Designing a nanobody against a DUF3060 domain-containing protein

The target is a DUF3060 domain-containing protein from Mycobacteriaceae: MNWTTVAGALATCVVTIAVTPAAPPPAAHAKNGDTHVTGQGLEQTLDCNESTLIVNGTSNIVTAKGTCWAVTVMGSSNTVVADTVVNDITVYGWDATVFYKNGDPFIWDRGRELGMVNRIQRVGP

The starting nanobody, numbered sequentially rather than by an antibody scheme, is: QVQLQESGGGLVQPGGSLRLSCIASGRVSDIYDVGWFRQVPGKERTFVSGISWDGDSTYYVNSVKGRFTISRDRAKNTVYLQMNSLKPEDTAVYYCAAWDISTYDYYWGQGTQVTVSS

In silico complex, binder last:
């Protein structure tokens, strides 16, 4: 058996490994970074532009147009109405309301794990 | 870094009252929301009441609504829980916890025992 056969075997091994890099999904970070709304009693309409929307503070109302990669709500009594959420909706704190129209995000109510009450619901267009 | 210390617990008869205090120290400028929780041995901590740090939004679970009042003194970095009409079922260790906006983390106090019995 000659040395050219050995070279062929190397190529086949590499091919099998390459097929498996159907990579795991990207990390839970937005391609366009974060969009922050932090304050007390703010009312904003914004284009999420594939960012992670982060709402913190008290009694803020955010209407998020377009596509959010994710929505994170902290603090108390904040309301988010989002068009589309892709990756996740994560809520800390209490008395939050997150409505979203489209997408199939993972829902993680971290406030509920501590006995706090939040509302996270898909709603109609 | 934020530190929280509870005080004001004790033994009280049914129908009595206690006032708990949660004093914050350290990097208090980053504290956002403060909640009171309680824990009975062998069970998970449960939320009781919360107050926003920079506003007046308050929240109470149904079992304490009308009996407990949460309030704060911004100048003293202190949150209070006034507990009236106490019942034996309110017996627990009471903890305050603060949401630190800069670290995205809850900081917990050491707890103060409240015992309601004859």
């Amino acid at each position: 058996m000659n040395w050219t056969t050995v070279a062929g075997a190397l190529a086949t091994c590499v091919v099998t490994i390459a097929v498996t890099p159907a990579a795991p999904p990207p990390a839970a970070h937005a391609k366009n970074g974060d969009t922050h709304v932090t304050g007390q009693g703010l009312e904003q309409t914004l284009d999420c532009n594939e960012s992670t929307l982060i709402v913190n503070g008290t009694s803020n109302i955010v209407t998020a147009k377009g596509t959010c990669w994710a929505v994170t709500v902290m603090g108390s009594s904040n309301t988010v109405v989002a068009d589309t959420v892709v990756n996740d909706i994560t809520v800390y704190g209490w008395d939050a309301t997150v409505f979203y129209k489209n997408g199939d995000p993972f829902i993680w109510d971290r406030g509920r794990e501590l006995g706090m009450v939040n509302r996270i619901q898909r709603v109609g267009p | 870094q934020v530190q929280l210390q509870e005080s004001g617990g004790g033994l009280v008869q049914p129908g009595g009252s206690l006032r708990l205090s949660c004093i914050a120290s350290g990097r208090v400028s980053d504290i956002y929301d403060v909640g009171w929780f309680r824990q009975v041995p062998g069970k998970e901590r449960t939320f009781v009441s919360g107050i926003s740090w920079d506003g007046d939004s308050t929240y109470y679970v149904n079992s304490v609504k009308g009996r407990f009042t949460i309030s704060r003194d911004r100048a003293k970095n202190t949150v209070y829980l006034q507990m009236n009409s106490l019942k034996p079922e309110d017996t627990a260790v009471y903890y305050c916890a603060a949401w630190d906006i800069s670290t995205y983390d809850y900081y917990w106090g050491q707890g103060t025992q409240v015992t309601v019995s004859s």

All structures and outcomes here are computed predictions, untested by experiment.

Q: Is Gly50Leu + Ser52Asn + Gly55Gln predicted to impair the nanobody's binding?

A: Yes, predicted binding is greatly impaired. In CDR2, Ser52 rests against target Thr58, while Gly50 and Gly55 graze target Trp94 and Gln40 respectively. With all three enlarged, the candidate has no reliable pose. Crowding is plausible, though no single substitution can be blamed. The starting design remains the current lead.

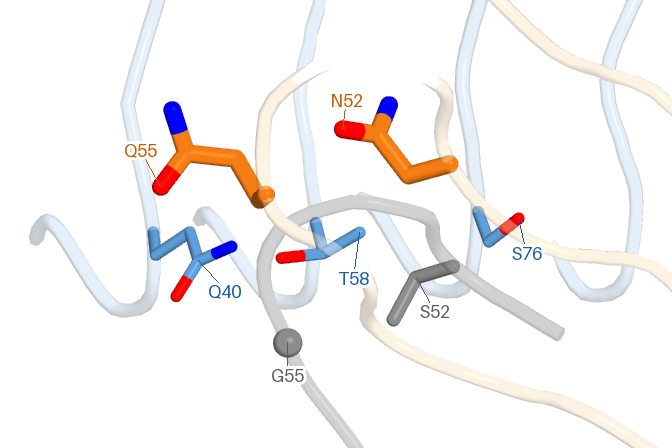
Ser52Asn and Gly55Gln near target Gln40, Thr58 and Ser76, with old side chains gray, new ones orange and target residues blue. The close-ups each come from a single predicted structure, whose polar contacts are dashed; the description keeps to bonds found in a majority of the models.

Q: How would you classify the effect of Tyr32Asp + Tyr104Ser + Tyr106Glu on predicted affinity: enhancing, neutral or detrimental?

A: Detrimental. In CDR1, Tyr32 lies against target Asn56 and Gly57 and hydrogen-bonds to the latter's backbone. In CDR3, Tyr104 covers target Met74, and Tyr106 meets target Leu114 and Met116. The candidate cannot be placed with confidence, perhaps because small or charged side chains cover greasy surfaces poorly.

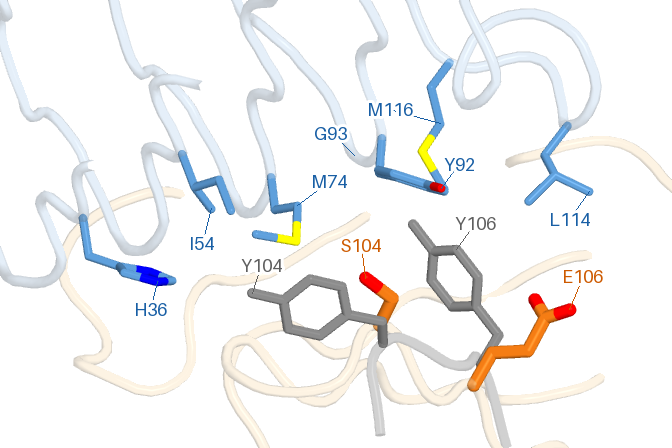
Tyr106Glu and Tyr104Ser laid onto the earlier pose, near target Met74, Leu114 and Met116.

Q: Can you tell whether Val34Met improves or worsens modelled binding?

A: It worsens it. Val34 in CDR1 only brushes target Trp94, and the methionine version finds no dependable pose. So slight a contact does not explain the loss.

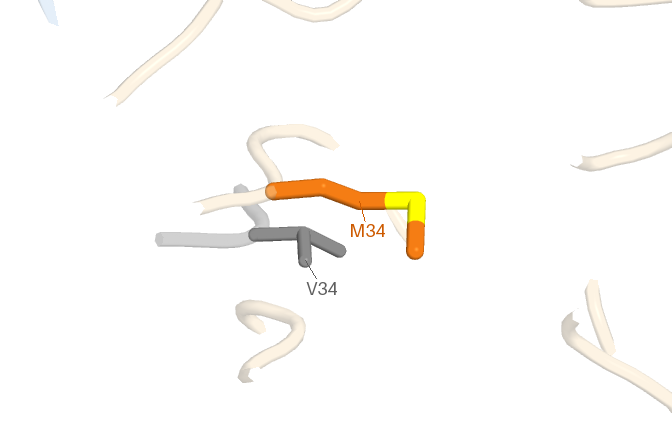
Val34Met, with no target residue close enough to be drawn.

Q: Would you expect Tyr32Asn + Gly55Ile to destabilise the complex?

A: No, the complex is predicted to be greatly stabilised. Asn32 keeps the packing and backbone hydrogen bond with target Gly57, and trades contact with target Asn56 for hydrogen bonds to target Gln40 and Thr58. Ile55 sits against those same two residues, where glycine hardly reached Gln40. A compact amide and a branched hydrocarbon seem to complement this patch, though their contributions cannot be separated. This candidate becomes the current lead.

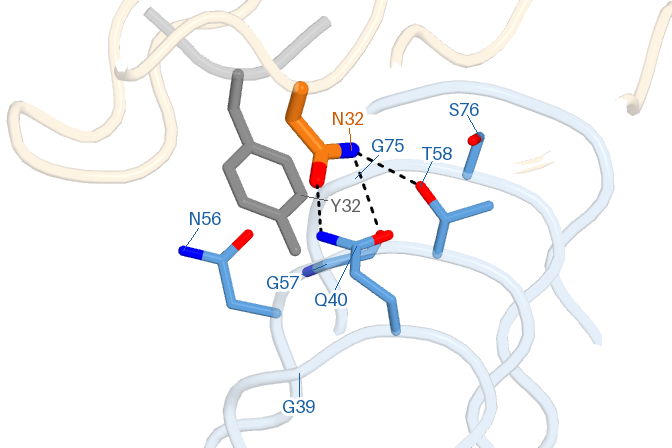
Tyr32Asn among target Gln40, Asn56, Gly57 and Thr58.

Q: Does Ser52Glu + Tyr59Asn hurt predicted binding?

A: Yes, badly. In the current lead's CDR2, Ser52 hydrogen-bonds to target Ser76, and Tyr59 lies against target Trp94 and Asp95. No trustworthy pose emerges for the candidate. Glutamate may be too long for the serine's place, and asparagine probably cannot replace a broad ring against tryptophan.

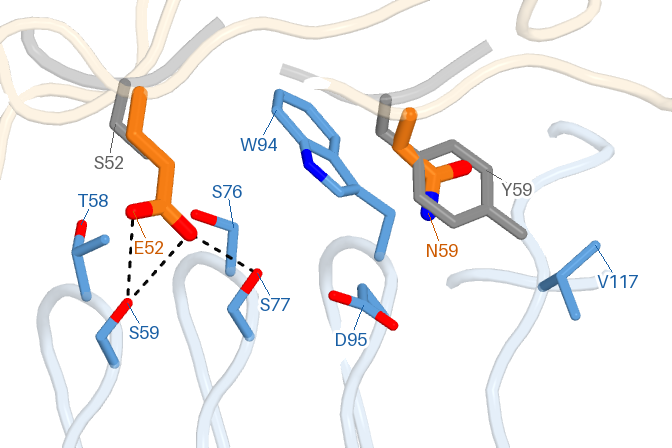
Tyr59Asn and Ser52Glu beside target Ser76, Trp94 and Asp95.

Q: Would Asp33Asn + Tyr104Leu + Tyr106Phe be expected to mature affinity?

A: No, predicted affinity erodes sharply. Asp33 in CDR1 hydrogen-bonds to target Thr58 and to both side chain and backbone of target Ser76, and leans on target Trp94. Tyr104 meets target Met74, while Tyr106 now only skims target Gly93, Trp94 and Met116. The candidate's placement is uncertain. Asparagine swaps an accepting oxygen for a donor group, which could upset those hydrogen bonds, but the other substitutions may contribute.

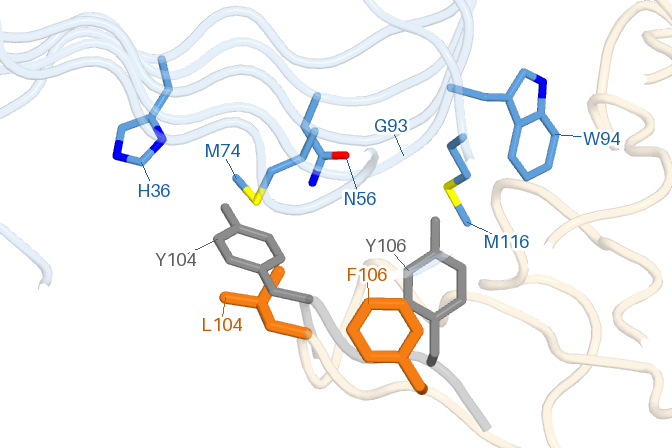
Tyr106Phe and Tyr104Leu laid onto the earlier pose, near target Met74, Trp94 and Met116.

Q: Does Tyr106Phe alone impair modelled binding?

A: Yes, it is impaired. Phe106 settles against target Trp94 and Met116, which tyrosine only skimmed, yet the candidate fares worse. The missing hydroxyl presumably matters, although the contacts do not show why. Closer packing is no guarantee of a better design.

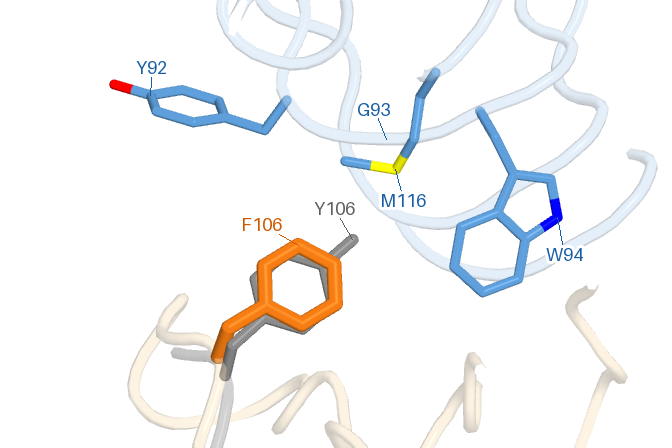
Tyr106Phe beside target Tyr92, Gly93, Trp94 and Met116.

Q: Is Asp54Glu + Tyr59Gln + Ile101Met enhancing, neutral or detrimental for computed affinity?

A: Strongly detrimental. In CDR2, Glu54 makes fuller contact with target Gln40 than aspartate did, and Gln59 still meets target Trp94 and Asp95, though without a ring. In CDR3, Ile101 lay against target Thr38 and Asn56, its backbone hydrogen-bonding to the latter; Met101 keeps only the packing against Asn56. These losses, or that of the ring, may outweigh the added contact.

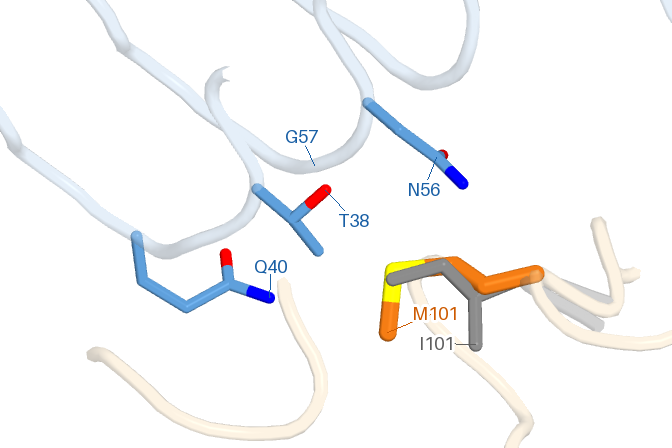
Ile101Met near target Thr38 and Asn56, with the old binder laid onto the new pose.

Q: Does Asp33Met improve or worsen predicted binding?

A: It worsens it greatly. The candidate has no credible pose, and here one substitution is responsible. Methionine is longer and nonpolar, so it probably cannot replace the aspartate's hydrogen bonds to target Thr58 and Ser76, whatever it might offer target Trp94.

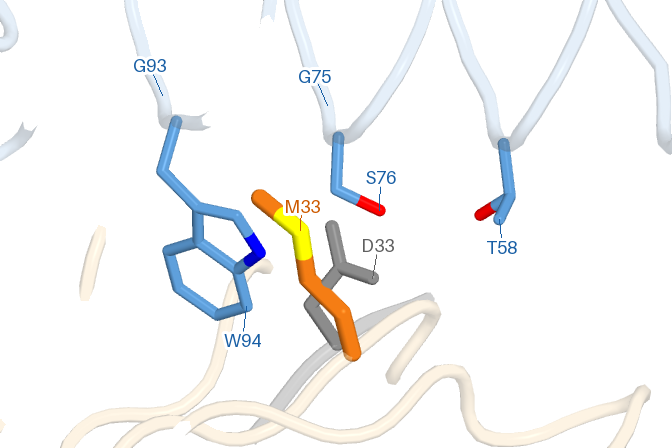
Asp33Met among target Thr58, Ser76 and Trp94.

Q: Would you expect Asn32Tyr + Ser52Asp + Tyr104Arg to destabilise the complex?

A: Yes, severe destabilisation is predicted. The substitutions remove the side chains that hydrogen-bond to target Gln40, Gly57, Thr58 and Ser76, and put a charge where a ring covered target Met74. No clear pose results. The starting design accommodated Tyr32, so the new charges may share the blame.

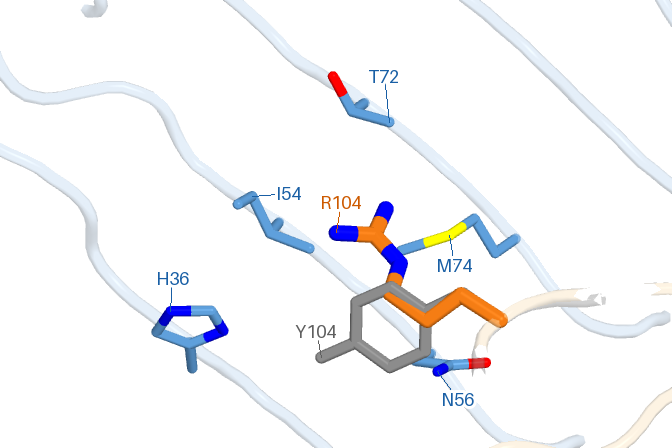
Tyr104Arg laid onto the earlier pose, near target His36, Asn56 and Met74.

Q: Does Val34Ile + Gly50Trp + Ile101Gln hurt the nanobody's modelled binding?

A: Yes, a great deal. Val34 and Gly50 lie just within reach of target Trp94, and Ile101 fits against target Thr38 and Asn56. The candidate lacks a convincing pose. There may be no room for tryptophan at nanobody position 50, although this combination cannot establish that.

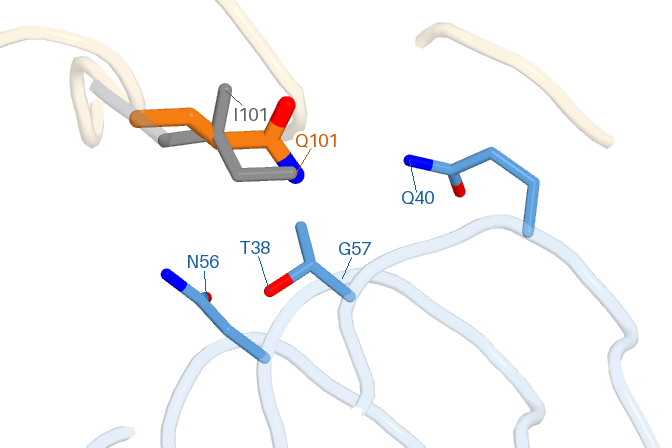
Ile101Gln laid onto the earlier pose, near target Thr38 and Asn56.

Q: Would Tyr106Met count as affinity-maturing in the predictions?

A: No, it erodes predicted affinity. Tyrosine's light contacts with target Gly93, Trp94 and Met116 give way to a glancing one with target Leu114. As with phenylalanine, a less polar replacement does worse, but such faint contacts leave the cause open.

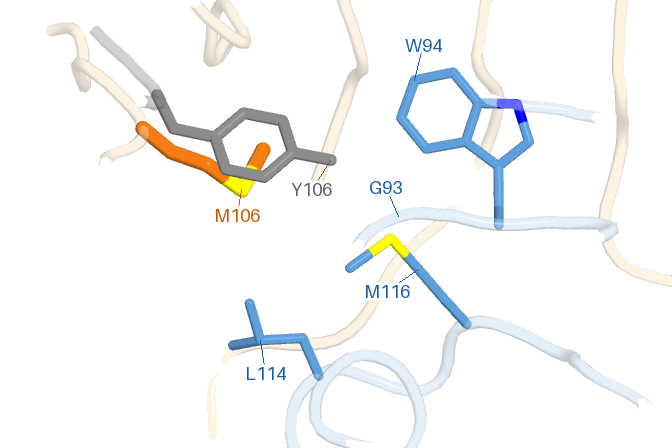
Tyr106Met beside target Gly93, Trp94, Leu114 and Met116.

Q: Does Asp33Thr + Ile55His + Ile101Gln impair predicted binding?

A: Yes, severely. Thr33 stays against target Trp94 but loses the hydrogen bonds to target Thr58 and Ser76. His55 hydrogen-bonds to target Gln40 while giving up target Thr58, and Gln101 hydrogen-bonds to target Asn56 without the isoleucine's packing. The pose shifts: nanobody Tyr104 reaches target Tyr92, while nanobody Asn32 loses its bond to target Gln40 and its hold on target Gly57. The new contacts apparently cannot repay the disruption.

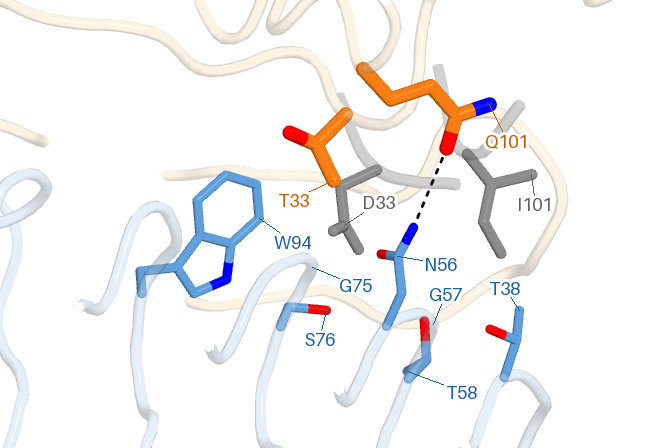
Asp33Thr and Ile101Gln among target Thr38, Asn56, Thr58, Ser76 and Trp94.

Q: How would you classify Asp33Ile for modelled affinity: enhancing, neutral or detrimental?

A: Highly detrimental. Isoleucine's side chain cannot accept the hydrogen bonds that target Thr58 and Ser76 offer aspartate, and the candidate cannot be reliably positioned. Covering those polar groups with hydrocarbon would probably leave them without partners.

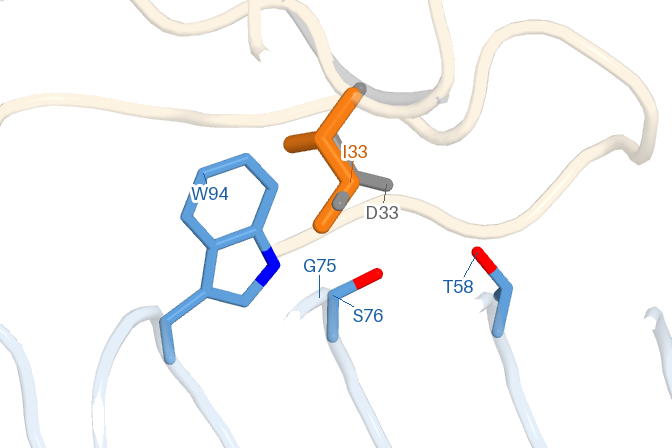
Asp33Ile laid onto the earlier pose, near target Thr58, Ser76 and Trp94.

Q: Can you tell whether Asp54Ser + Asp56Gly + Asp105Asn improves or worsens predicted binding?

A: It improves it. Ser54 nestles against target Gln40, which aspartate scarcely touched. Nanobody positions 56 in CDR2 and 105 in CDR3 have no lasting target contact before or after. The closer fit, the removal of negative charge or a freer loop could each help, and none is isolated. All three substitutions pass into the current lead.

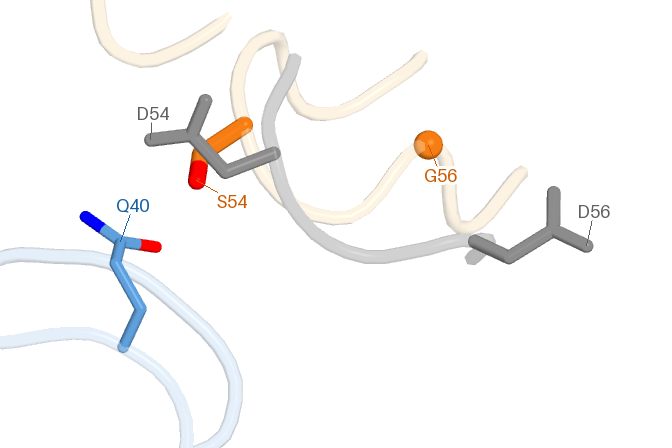
Asp54Ser and Asp56Gly with target Gln40.

Q: On this new background, would you expect Asp33Ile to destabilise the complex?

A: Yes, the modelled complex is again greatly destabilised. Here Asp33 hydrogen-bonds to target Ser76 and rests against target Gly75 and Trp94, whereas isoleucine yields no settled pose. Other aspartates could be spared, but this one seems to have a specific polar job.

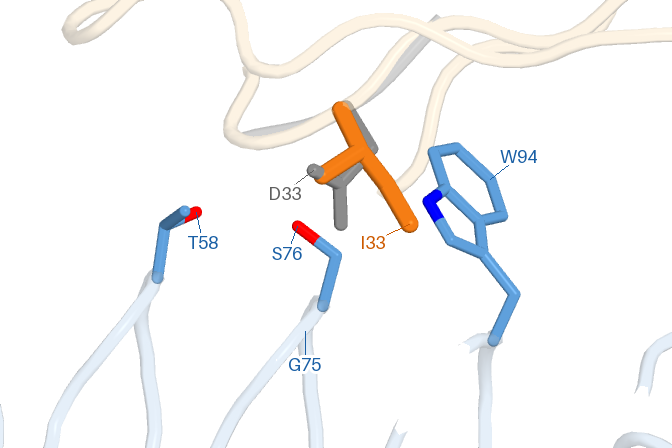
Asp33Ile laid onto the earlier pose, beside target Gly75, Ser76 and Trp94.

Q: Does Asp33Gln + Gly50Met hurt computed binding?

A: Yes, heavily. Asp33 bonds to target Ser76, and both original residues border target Trp94; the candidate's pose is unresolved. Glutamine is polar but may overreach the aspartate's partner, and methionine may crowd the space that glycine leaves.

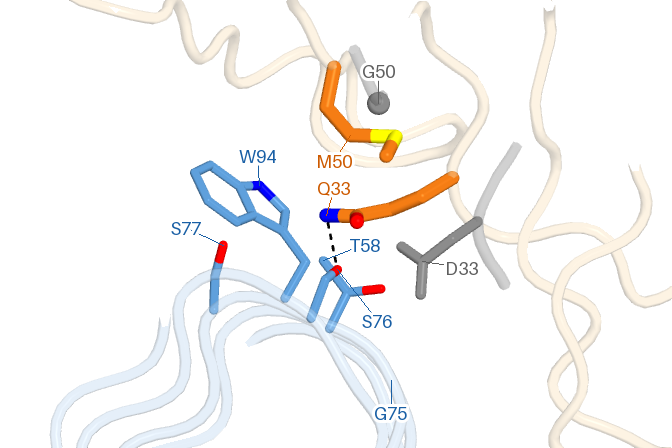
Asp33Gln and Gly50Met near target Thr58, Ser76 and Trp94.

Q: Would Trp99Tyr be predicted to mature affinity?

A: Yes, predicted affinity rises. Trp99 in CDR3 lay against target Met74 and Tyr92. Tyr99 keeps the methionine contact, exchanges target Tyr92 for Gly75, and adds a hydrogen bond to target Asn56. Elsewhere, nanobody Tyr59 gains contact with target Val117. A smaller ring tipped with a hydroxyl seems to suit a site that is partly greasy and partly polar. The substitution joins the current lead.

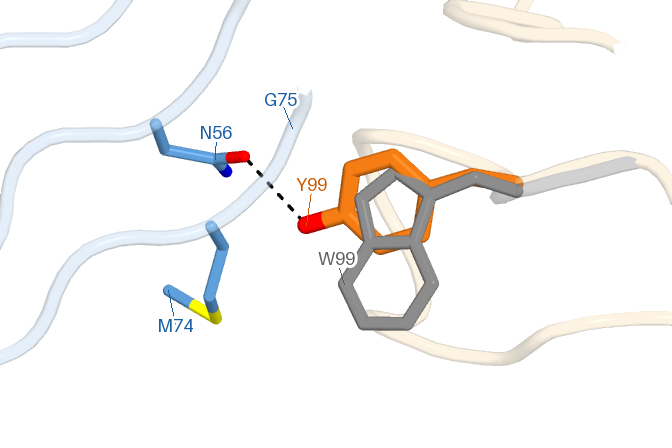
Trp99Tyr near target Asn56, Met74 and Gly75, with the old binder laid onto the new pose.

The best design overall carries Tyr32Asn + Asp54Ser + Gly55Ile + Asp56Gly + Trp99Tyr + Asp105Asn. It is predicted to bind far better than the starting nanobody, through a confidently modelled interface.

Its sequence is: QVQLQESGGGLVQPGGSLRLSCIASGRVSDINDVGWFRQVPGKERTFVSGISWSIGSTYYVNSVKGRFTISRDRAKNTVYLQMNSLKPEDTAVYYCAAYDISTYNYYWGQGTQVTVSS

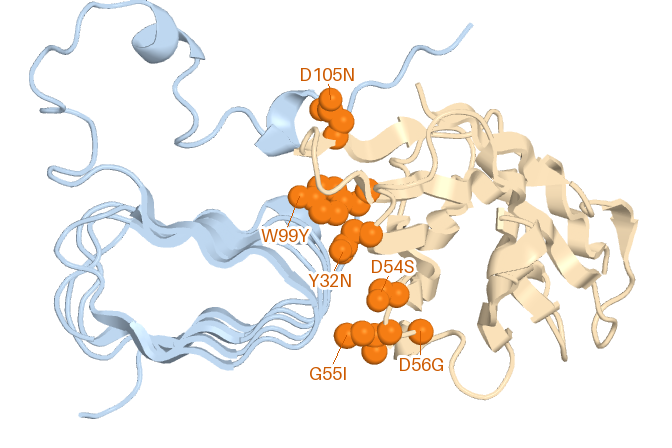
The whole final complex, with the target pale blue, the binder pale orange and side chains that differ from the start as orange spheres.

What, then, does this target want from a binder? The predictions favor short polar side chains in CDR1, facing the target's small polar residues. Nanobody Asp33, bonded to target Ser76 and resting on target Trp94, has the clearest support: methionine and isoleucine each do far worse alone, as does every combination that replaces it. Nanobody Asn32 bonds to target Gln40, Gly57 and Thr58, with a small Ser54 and a hydrophobic Ile55 alongside, although each of these three arrived with other substitutions.

In CDR3, the predictions favor Tyr99 bridging target Asn56 and Met74, and tyrosine over phenylalanine or methionine at position 106, which ends up against target Val6. The best design also keeps Ile101 against target Thr38 and Asn56, Tyr104 on target Met74, and CDR2's Tyr59 on target Trp94, Asp95 and Val117. Framework residues Phe37, Phe47 and Trp108 together cover target Trp94, Leu114 and Met116, but are never varied.

The predictions argue against replacing nanobody Asp33, putting methionine at position 34 or removing the hydroxyl of Tyr106. On the weaker evidence of combined substitutions, they also discourage enlarging nanobody Gly50 or Ser52, exchanging Ile101, and giving up the rings of Tyr59 and Tyr104.